Mutations in a minibinder designed against Vibrio LrpC

The surface that the binder covers on LrpC, an HTH-type transcriptional regulator from Vibrio, consists of an exposed β-strand, the loops at either end of it, a neighbouring strand and an adjacent helix. The binder is a 93-residue miniprotein. All structures and outcomes described here are computed, and none has been measured in the laboratory.

Target sequence: MDKLDRKILALYRHDTKISSENIGSAVGLSASAVQRRIKQLRSNNVIEKEIAQLNSGKFGIRMLFMINVDLIHERSSNIGAFEKKMQSDPCVLQCYYVTGETDFCLMIGVSSVEEFDRFTQHRLMSDDNVKSFTSSLVVRKSKTDLSAFIEHPASMDD

Starting binder: MSVKELAKLSISKEGEFNDEIIANLAEIVLNGVDDEYPVAGIQIHYERGKPVTVSFYNKKGEKVAELDVPVEIYHKFMKELNKAIEEEAKKLQ

Backbone model:
Amino acid sequence: MDKLDRKILALYRHDTKISSENIGSAVGLSASAVQRRIKQLRSNNVIEKEIAQLNSGKFGIRMLFMINVDLIHERSSNIGAFEKKMQSDPCVLQCYYVTGETDFCLMIGVSSVEEFDRFTQHRLMSDDNVKSFTSSLVVRKSKTDLSAFIEHPASMDD
Amino acid sequence: MSVKELAKLSISKEGEFNDEIIANLAEIVLNGVDDEYPVAGIQIHYERGKPVTVSFYNKKGEKVAELDVPVEIYHKFMKELNKAIEEEAKKLQ
């Protein structure tokens, strides 16, 4: 992956509907050269996935909670069982198995404090293997740019 | 201990939920979690075999109230908290 591919991705990652002509004008390539490079970036799995980002507010999701969960039994079967339960619940937007003082870090999207309470009651408090959890209301999403690493110094190997 | 008694332990001298905390949480319910509405926070700590700790934070990120809610009334407490937030959200519209 060269400097021109990085310049293409710097634009493309923000809007995959941007025309190859507009990218080409910005980076000094023909539209056909841009198209060929993007196709290659897909085939090489540099572009891993192209997905729509949905507006959660249009779905009534108004509150985010970050939850750290500590389990009683931490064998692989217990970890797997908890992961499967989180994967199946649409309130759970992210689930990370982590190192340190707790076992999991969750991001939960809900429409109300009542919906949050139902989630924790049904999925956490009623689970005999859950030792403790701490839930914090997210007050601001300061940054959620999942491909910002394209600007990381280590990724700029020229 | 009743939900109202717990509310008095954590809230204004009038024995209701703290109006500033409720107003700030209501803004989140109305507007979602976006950069435009910095609001007070809530933290809930559950540990099996213990009361549920509910902590409230002001806009500066400082803890301004904390209470231990017995598990047997915790869900009723959360329902009353939600009701207070929803009622305040209606006033702000």
């Amino acid at each position: 992956m060269d400097k021109l591919d990085r310049k293409i991705l710097a634009l493309y990652r923000h809007d995959t509907k941007i025309s190859s002509e507009n990218i080409g004008s910005a980076v000094g390539l023909s539209a056909s050269a841009v198209q060929r490079r993007i196709k290659q970036l897909r085939s090489n799995n540099v572009i891993e996935k192209e997905i729509a980002q949905l507006n959660s507010g249009k779905f009534g999701i108004r509150m985010l909670f970050m939850i750290n969960v500590d389990l009683i039994h931490e064998r692989s079967s217990n970890i797997g069982a908890f992961e499967k339960k989180m994967q199946s619940d649409p309130c759970v937007l992210q689930c990370y198995y982590v190192t340190g003082e707790t076992d999991f870090c969750l991001m939960i999207g809900v429409s109300s404090v009542e919906e949050f309470d139902r989630f924790t009651q049904h999925r956490l408090m009623s689970d005999d293997n859950v030792k403790s959890f701490t839930s914090s209301l997210v007050v601001r999403k300061s940054k959620t740019d999942l491909s910002a690493f394209i600007e990381h110094p280590a990724s700029m190997d020229d | 201990m009743s939900v109202k008694e717990l509310a008095k332990l954590s809230i204004s001298k009038e024995g209701e939920f703290n109006d500033e905390i409720i107003a700030n949480l209501a803004e989140i319910v109305l507007n979602g979690v976006d950069d435009e509405y910095p609001v007070a926070g809530i933290q809930i700590h559950y540990e099996r075999g213990k009361p549920v700790t509910v902590s409230f934070y002001n806009k500066k990120g400082e803890k301004v109230a904390e209470l231990d809610v017995p598990v047997e009334i915790y869900h009723k407490f959360m329902k009353e908290l939600n009701k207070a937030i929803e009622e305040e959200a209606k006033k702000l519209q």

In the starting model, the binder's second strand pairs with the target's exposed strand, with binder Ile42, Ile44 and Tyr46 hydrogen bonding through their backbones to target Leu137, Ser135 and Phe133. The binder's third helix lies against the target helix that runs from Val113 to Met125, and its second helix approaches target Arg62 and Met63. Each round mutates the current lead, the best design so far, and is compared with it. All mutations are in the binder.

Round 1 makes K79Y in the third helix, where Lys79 only grazes target Glu114. Computed binding is essentially unchanged, and the starting design remains the lead. The tyrosine is just as marginal a partner for Glu114, so the lysine's positive charge appears to contribute little despite the nearby acid.

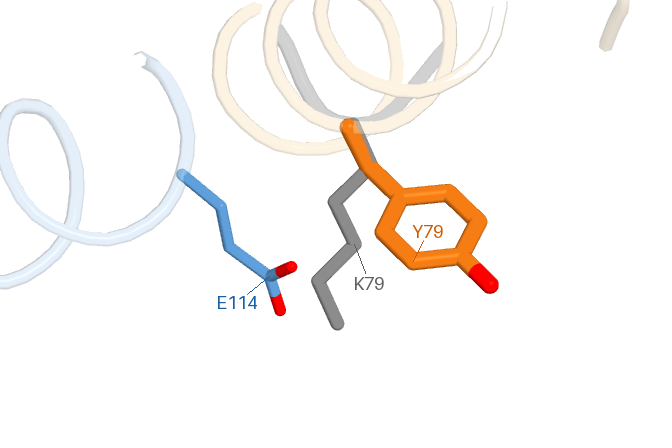
K79Y beside target Glu114, with the old side chain in gray, the new one in orange and the target in blue, as in the other close-ups. Only one of the repeated predictions is pictured each time, with dashes for its possible hydrogen bonds; the text goes by what most predictions agree on, which may be fewer bonds.

Round 2 combines V33K and I42L. Val33, in a loop, rests against target Arg140, while Ile42 lies on target Phe65 and Leu137. The calculation shows no preference, and neither mutation is kept. Lys33 finds no steady partner, but Leu42 preserves both hydrophobic contacts and the backbone pairing, as is reasonable for an isomer of isoleucine.

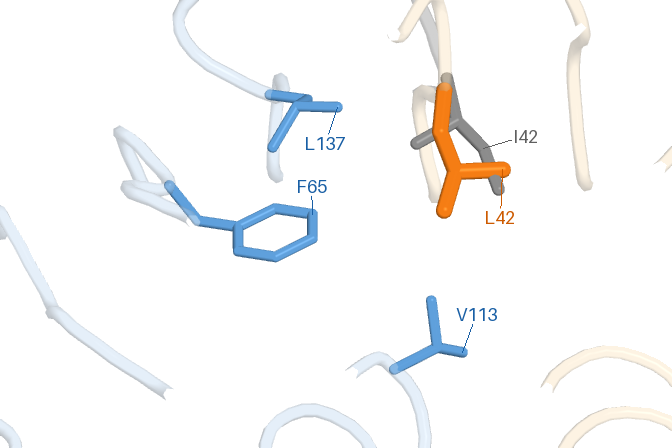
I42L with target Phe65, Val113 and Leu137.

Round 3 introduces Y46K on the pairing strand, where the tyrosine lies against target Met125 and Phe133. The mutant is a poorer predicted binder and is dropped. Lysine reaches the same residues and keeps the backbone pairing, but binder Ile42 loses target Phe65 and binder Tyr74 loses target Met125. A charged group is probably costly to shelter in this nonpolar patch.

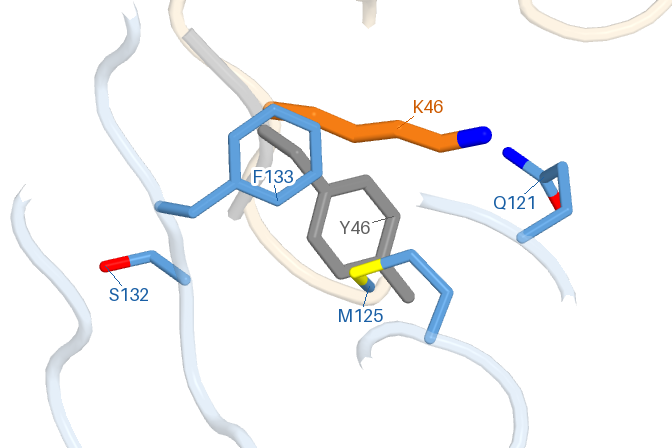
Y46K with target Gln121, Met125, Ser132 and Phe133.

Round 4 tests A40I in the same strand, at an alanine that lightly brushes target Leu137 and Val139. Predicted binding holds level, so the lead stays. Isoleucine engages those residues no more closely, suggesting that extra bulk here is poorly placed to reach them.

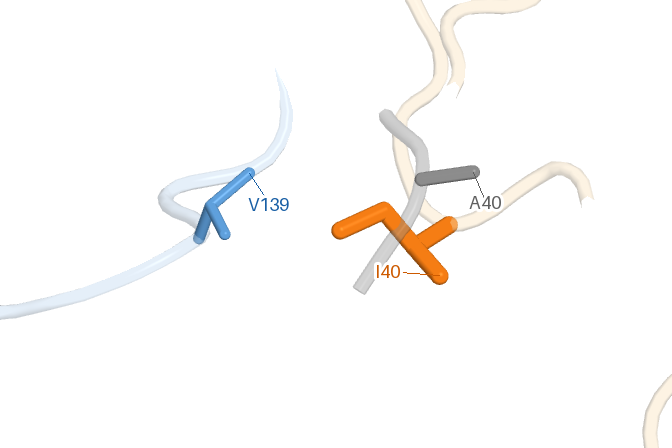
A40I near target Val139.

Round 5 pairs H45N with Y74F. His45, on the strand, hydrogen bonds to target Thr134, and Tyr74, on the third helix, contacts target Met125. Together they are expected to hurt binding and are discarded. Asn45 retains the hydrogen bond and also rests against Thr134, while Phe74 still meets Met125. These contacts do not explain the decline, and neither mutation can be singled out.

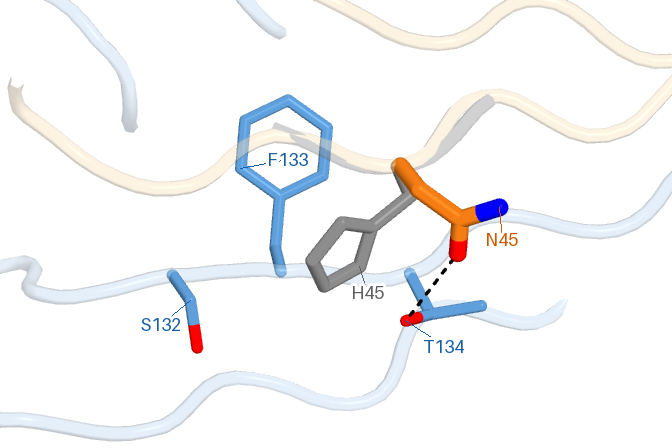
H45N with target Ser132, Phe133 and Thr134.

Round 6 places I28H in the second helix, where the isoleucine sits against target Met63 and Leu137. Computed binding goes up, and this design becomes the current lead. Histidine keeps Leu137 and gives up Met63, while binder Val33 gains contact with target Leu64 and Lys141. The benefit may come from the nearby loop settling differently, since the histidine itself acquires no new partner.

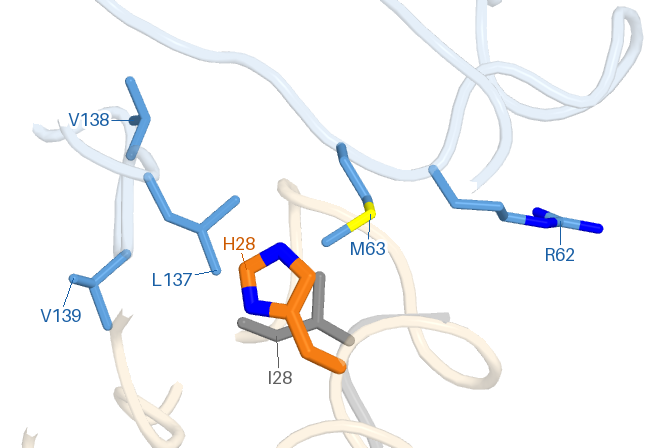
I28H with target Arg62, Met63, Leu137, Val138 and Val139.

Round 7 makes Q43Y on the pairing strand. The glutamine lies against target Thr134 and hydrogen bonds to Ser136. The mutation is disfavored by the calculation and is not kept. Tyrosine spreads over Thr134, Ser135 and Ser136 without that hydrogen bond. Binder His28 also loses target Leu137, and binder Val33 loses target Leu64 and Lys141, so the cost may lie in disturbing the region reorganized in the previous round.

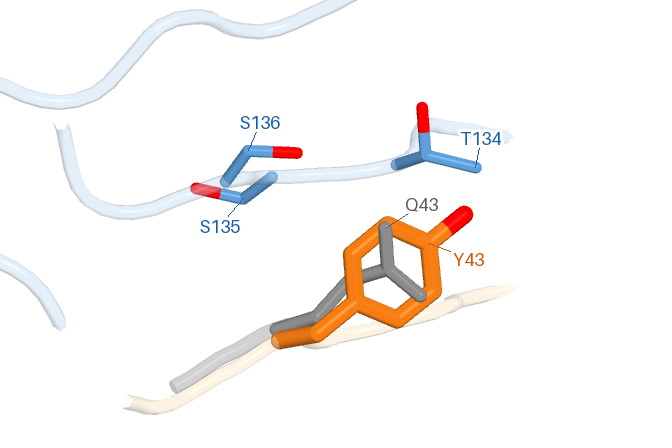
Q43Y over target Thr134, Ser135 and Ser136.

Round 8 introduces I11G in the first strand, at a residue with no steady contact to the target. The result is a better predicted binder and takes over as lead. Glycine makes no steady contact either, and the only interface change is that binder His75 stops resting against target Gln121. The contacts leave the gain unexplained, although an indirect effect on the binder's own shape is possible.

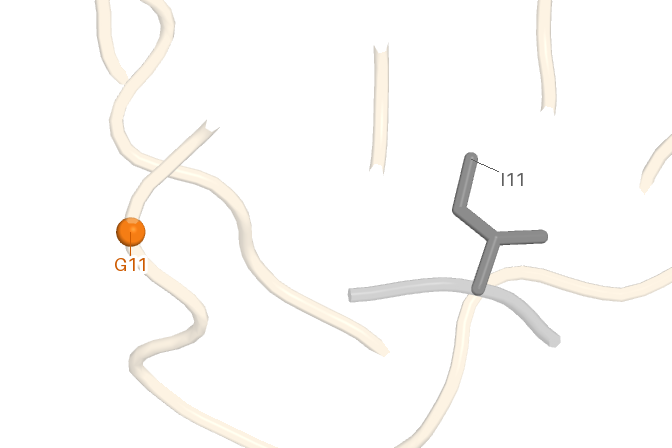
I11G, with the old binder laid onto the new pose and no target residue close enough to draw.

Round 9 exchanges two loop acids through D34E and E36D. Asp34 is in glancing contact with target Lys141, as is Glu36 with target Arg140. Computed binding hardly moves, and the lead is unchanged. The longer Glu34 forms a salt bridge with Lys141, while the shorter Asp36 has no steady partner. Exposed salt bridges often yield little because water competes for both charges, though the two mutations could also offset each other.

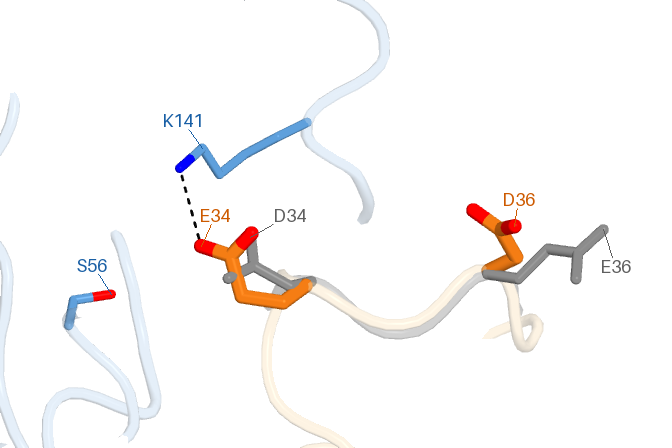
D34E and E36D with target Ser56 and Lys141.

Round 10 combines L30W and Y46V. Leu30, in the second helix, just reaches target Arg62, and Tyr46 covers target Met125 and Phe133. The pair is expected neither to help nor to hurt and is set aside. Trp30 makes a backbone hydrogen bond to Arg62, and Val46 keeps both of the tyrosine's partners. Set beside Y46K, this suggests that position 46 depends more on nonpolar character than on an aromatic ring, unless Trp30 is masking a loss.

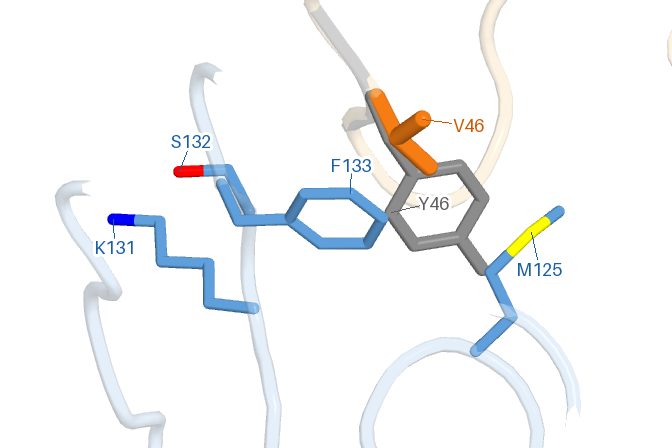
Y46V with target Met125, Lys131, Ser132 and Phe133.

Round 11 repeats Q43Y, now in the lead carrying Gly11, where Gln43 still meets target Thr134 and hydrogen bonds to Ser136. The calculation neither favors nor disfavors it, and glutamine stays. Tyrosine lies across both residues, and binder His45 trades its hydrogen bond to Thr134 for simple contact. Unlike in round 7, the contacts of binder His28 and Val33 survive, which may be why the ring is tolerated.

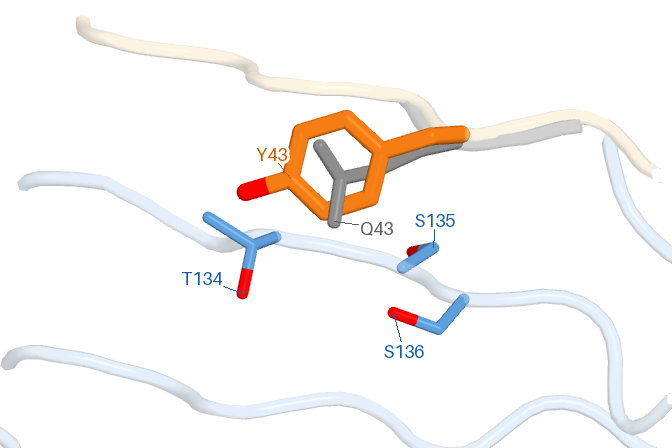
Q43Y in the Gly11 background, with target Thr134, Ser135 and Ser136.

Round 12 brings in L30Y and V33F. Leu30 skims target Arg62, and Val33 rests on target Leu64 and Lys141. Predicted binding is about the same, so both are left behind. Tyr30 has no steady target contact, whereas Phe33 extends over Arg62, Met63, Leu64 and Lys141. With the V33K result, this suggests that the loop position accepts very different side chains without much return from wider coverage.

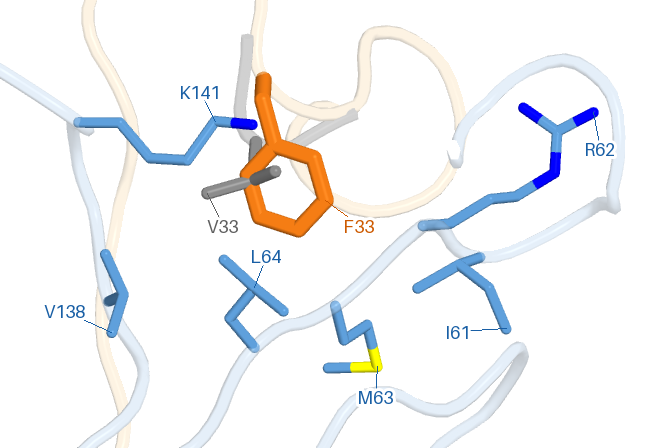
V33F with target Ile61, Arg62, Met63, Leu64, Val138 and Lys141.

Round 13 tests E47I at the end of the pairing strand, where the glutamate leans on target Ser132. The predicted stability of the complex is little altered, and the lead stands. Isoleucine makes the same contact, implying that the negative charge is dispensable.

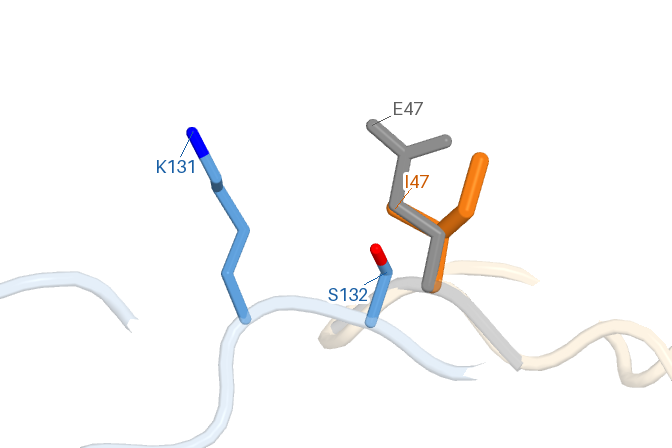
E47I with target Lys131 and Ser132.

Round 14 joins D34L to R48A. Asp34 grazes target Lys141. Arg48, in the loop after the pairing strand, hydrogen bonds to the backbone of target Met125, Asp127 and Val130, and its own backbone pairs with Lys131. Computed binding goes down sharply, and the pair is rejected. Ala48 keeps only the Lys131 pairing, Leu34 has no steady partner, and binder His28, Val29 and Val33 each lose a hydrophobic contact. Losing the arginine is the likelier cause, because its guanidinium group suits the backbone carbonyls exposed where a helix ends, but neither mutation is tested alone.

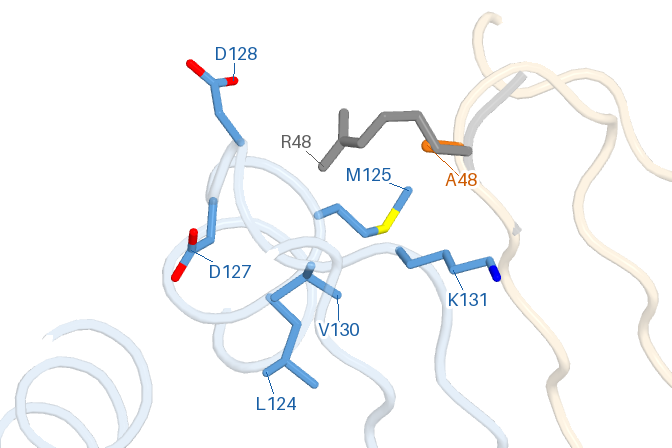
R48A with target Leu124, Met125, Asp127, Asp128, Val130 and Lys131.

Round 15 applies V39K together with Q43Y. Val39, in the loop before the pairing strand, is at the edge of contact with target Val139, and Gln43 engages target Thr134 and Ser136 as before. The combination is predicted to stabilize the complex and becomes the current lead. Lys39 lies against Val139, presumably through its hydrocarbon stem, and Tyr43 covers Thr134 and Ser136. Binder His28 also reaches Val139, while binder Val33 leaves target Lys141 and gains Ile61 and Arg62. Since Q43Y alone is neutral on the same lead, the gain appears to require Lys39, either by itself or in concert with the tyrosine.

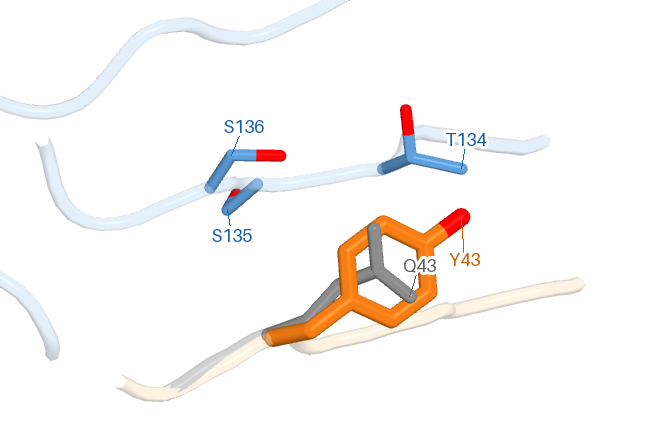
Q43Y in the design that also carries V39K, with target Thr134, Ser135 and Ser136.

Round 16 makes E47Y, replacing the glutamate that rests on target Ser132. Computed binding shows no real change, and the mutation is not retained. The ring reaches target Lys131 as well as Ser132. Acidic, aliphatic and aromatic residues thus fare alike here, as might be expected of an exposed position.

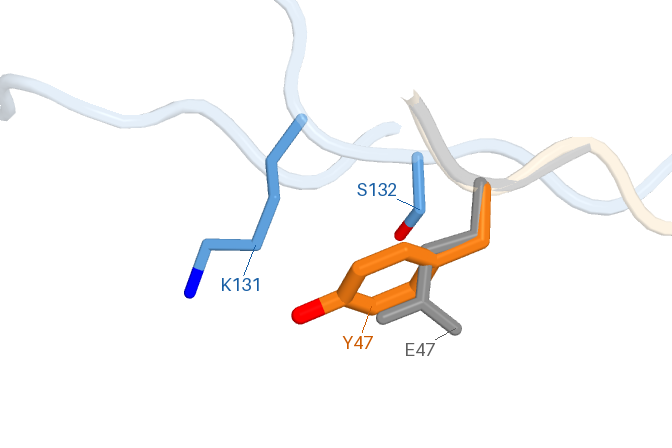
E47Y with target Lys131 and Ser132.

Round 17 introduces I44H in the middle of the pairing strand, where isoleucine contacts target Phe116 and pairs with the backbone of Ser135. The variant is neither a better nor a poorer predicted binder, and the lead is kept. Histidine preserves both interactions, perhaps because its largely uncharged ring can lie against phenylalanine in place of an aliphatic group.

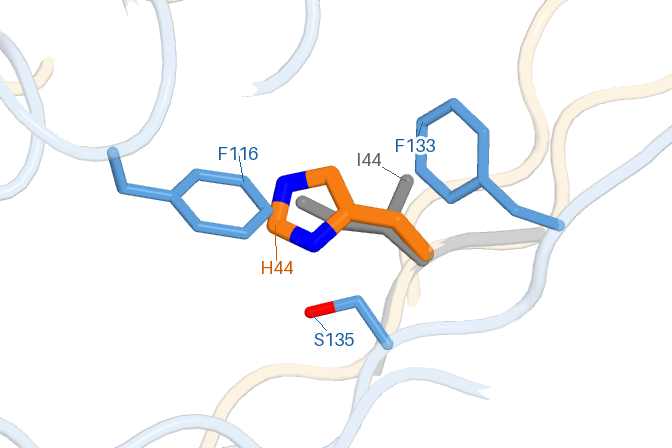
I44H with target Phe116, Phe133 and Ser135.

The best design overall is the lead from round 15, which carries I11G, I28H, V39K and Q43Y. It is a far better predicted binder than the starting design, and its interface is modelled with confidence.

Final binder: MSVKELAKLSGSKEGEFNDEIIANLAEHVLNGVDDEYPKAGIYIHYERGKPVTVSFYNKKGEKVAELDVPVEIYHKFMKELNKAIEEEAKKLQ

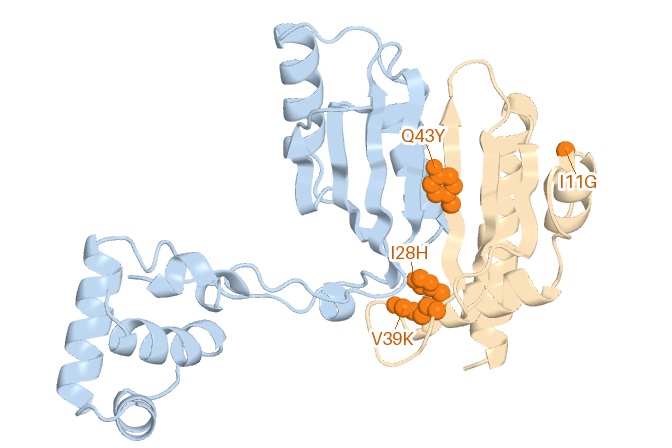
The final complex, with the target in pale blue, the binder in pale orange and the side chains that differ from the start as orange spheres.

For this target, the predictions favor a binder strand that pairs with target Phe133, Ser135 and Leu137 and presents uncharged side chains to the hydrophobic surface alongside. Isoleucine or leucine suits binder position 42, isoleucine or histidine position 44, and tyrosine or possibly valine position 46. They also favor keeping binder Arg48 against the backbone of target Met125, Asp127 and Val130. On the third helix, the best model retains binder Tyr74 on target Met125, His75 on Asp117, Met78 on Phe116, and Asn82 on Val113 and Glu114, although only the first of these is ever varied.

Near target Leu137 and Val139, the calculations prefer histidine at binder position 28 and lysine at 39, the latter accompanied by Tyr43, whose effect depends on its background. Gly11 is favored for reasons the interface does not reveal. Added bulk at positions 30, 33, 40, 47 and 79 brings no predicted gain, nor does the acid exchange that bridges to target Lys141. The changes the predictions argue against are lysine at position 46, the combination of H45N and Y74F, and above all the loss of Arg48 as tested alongside D34L.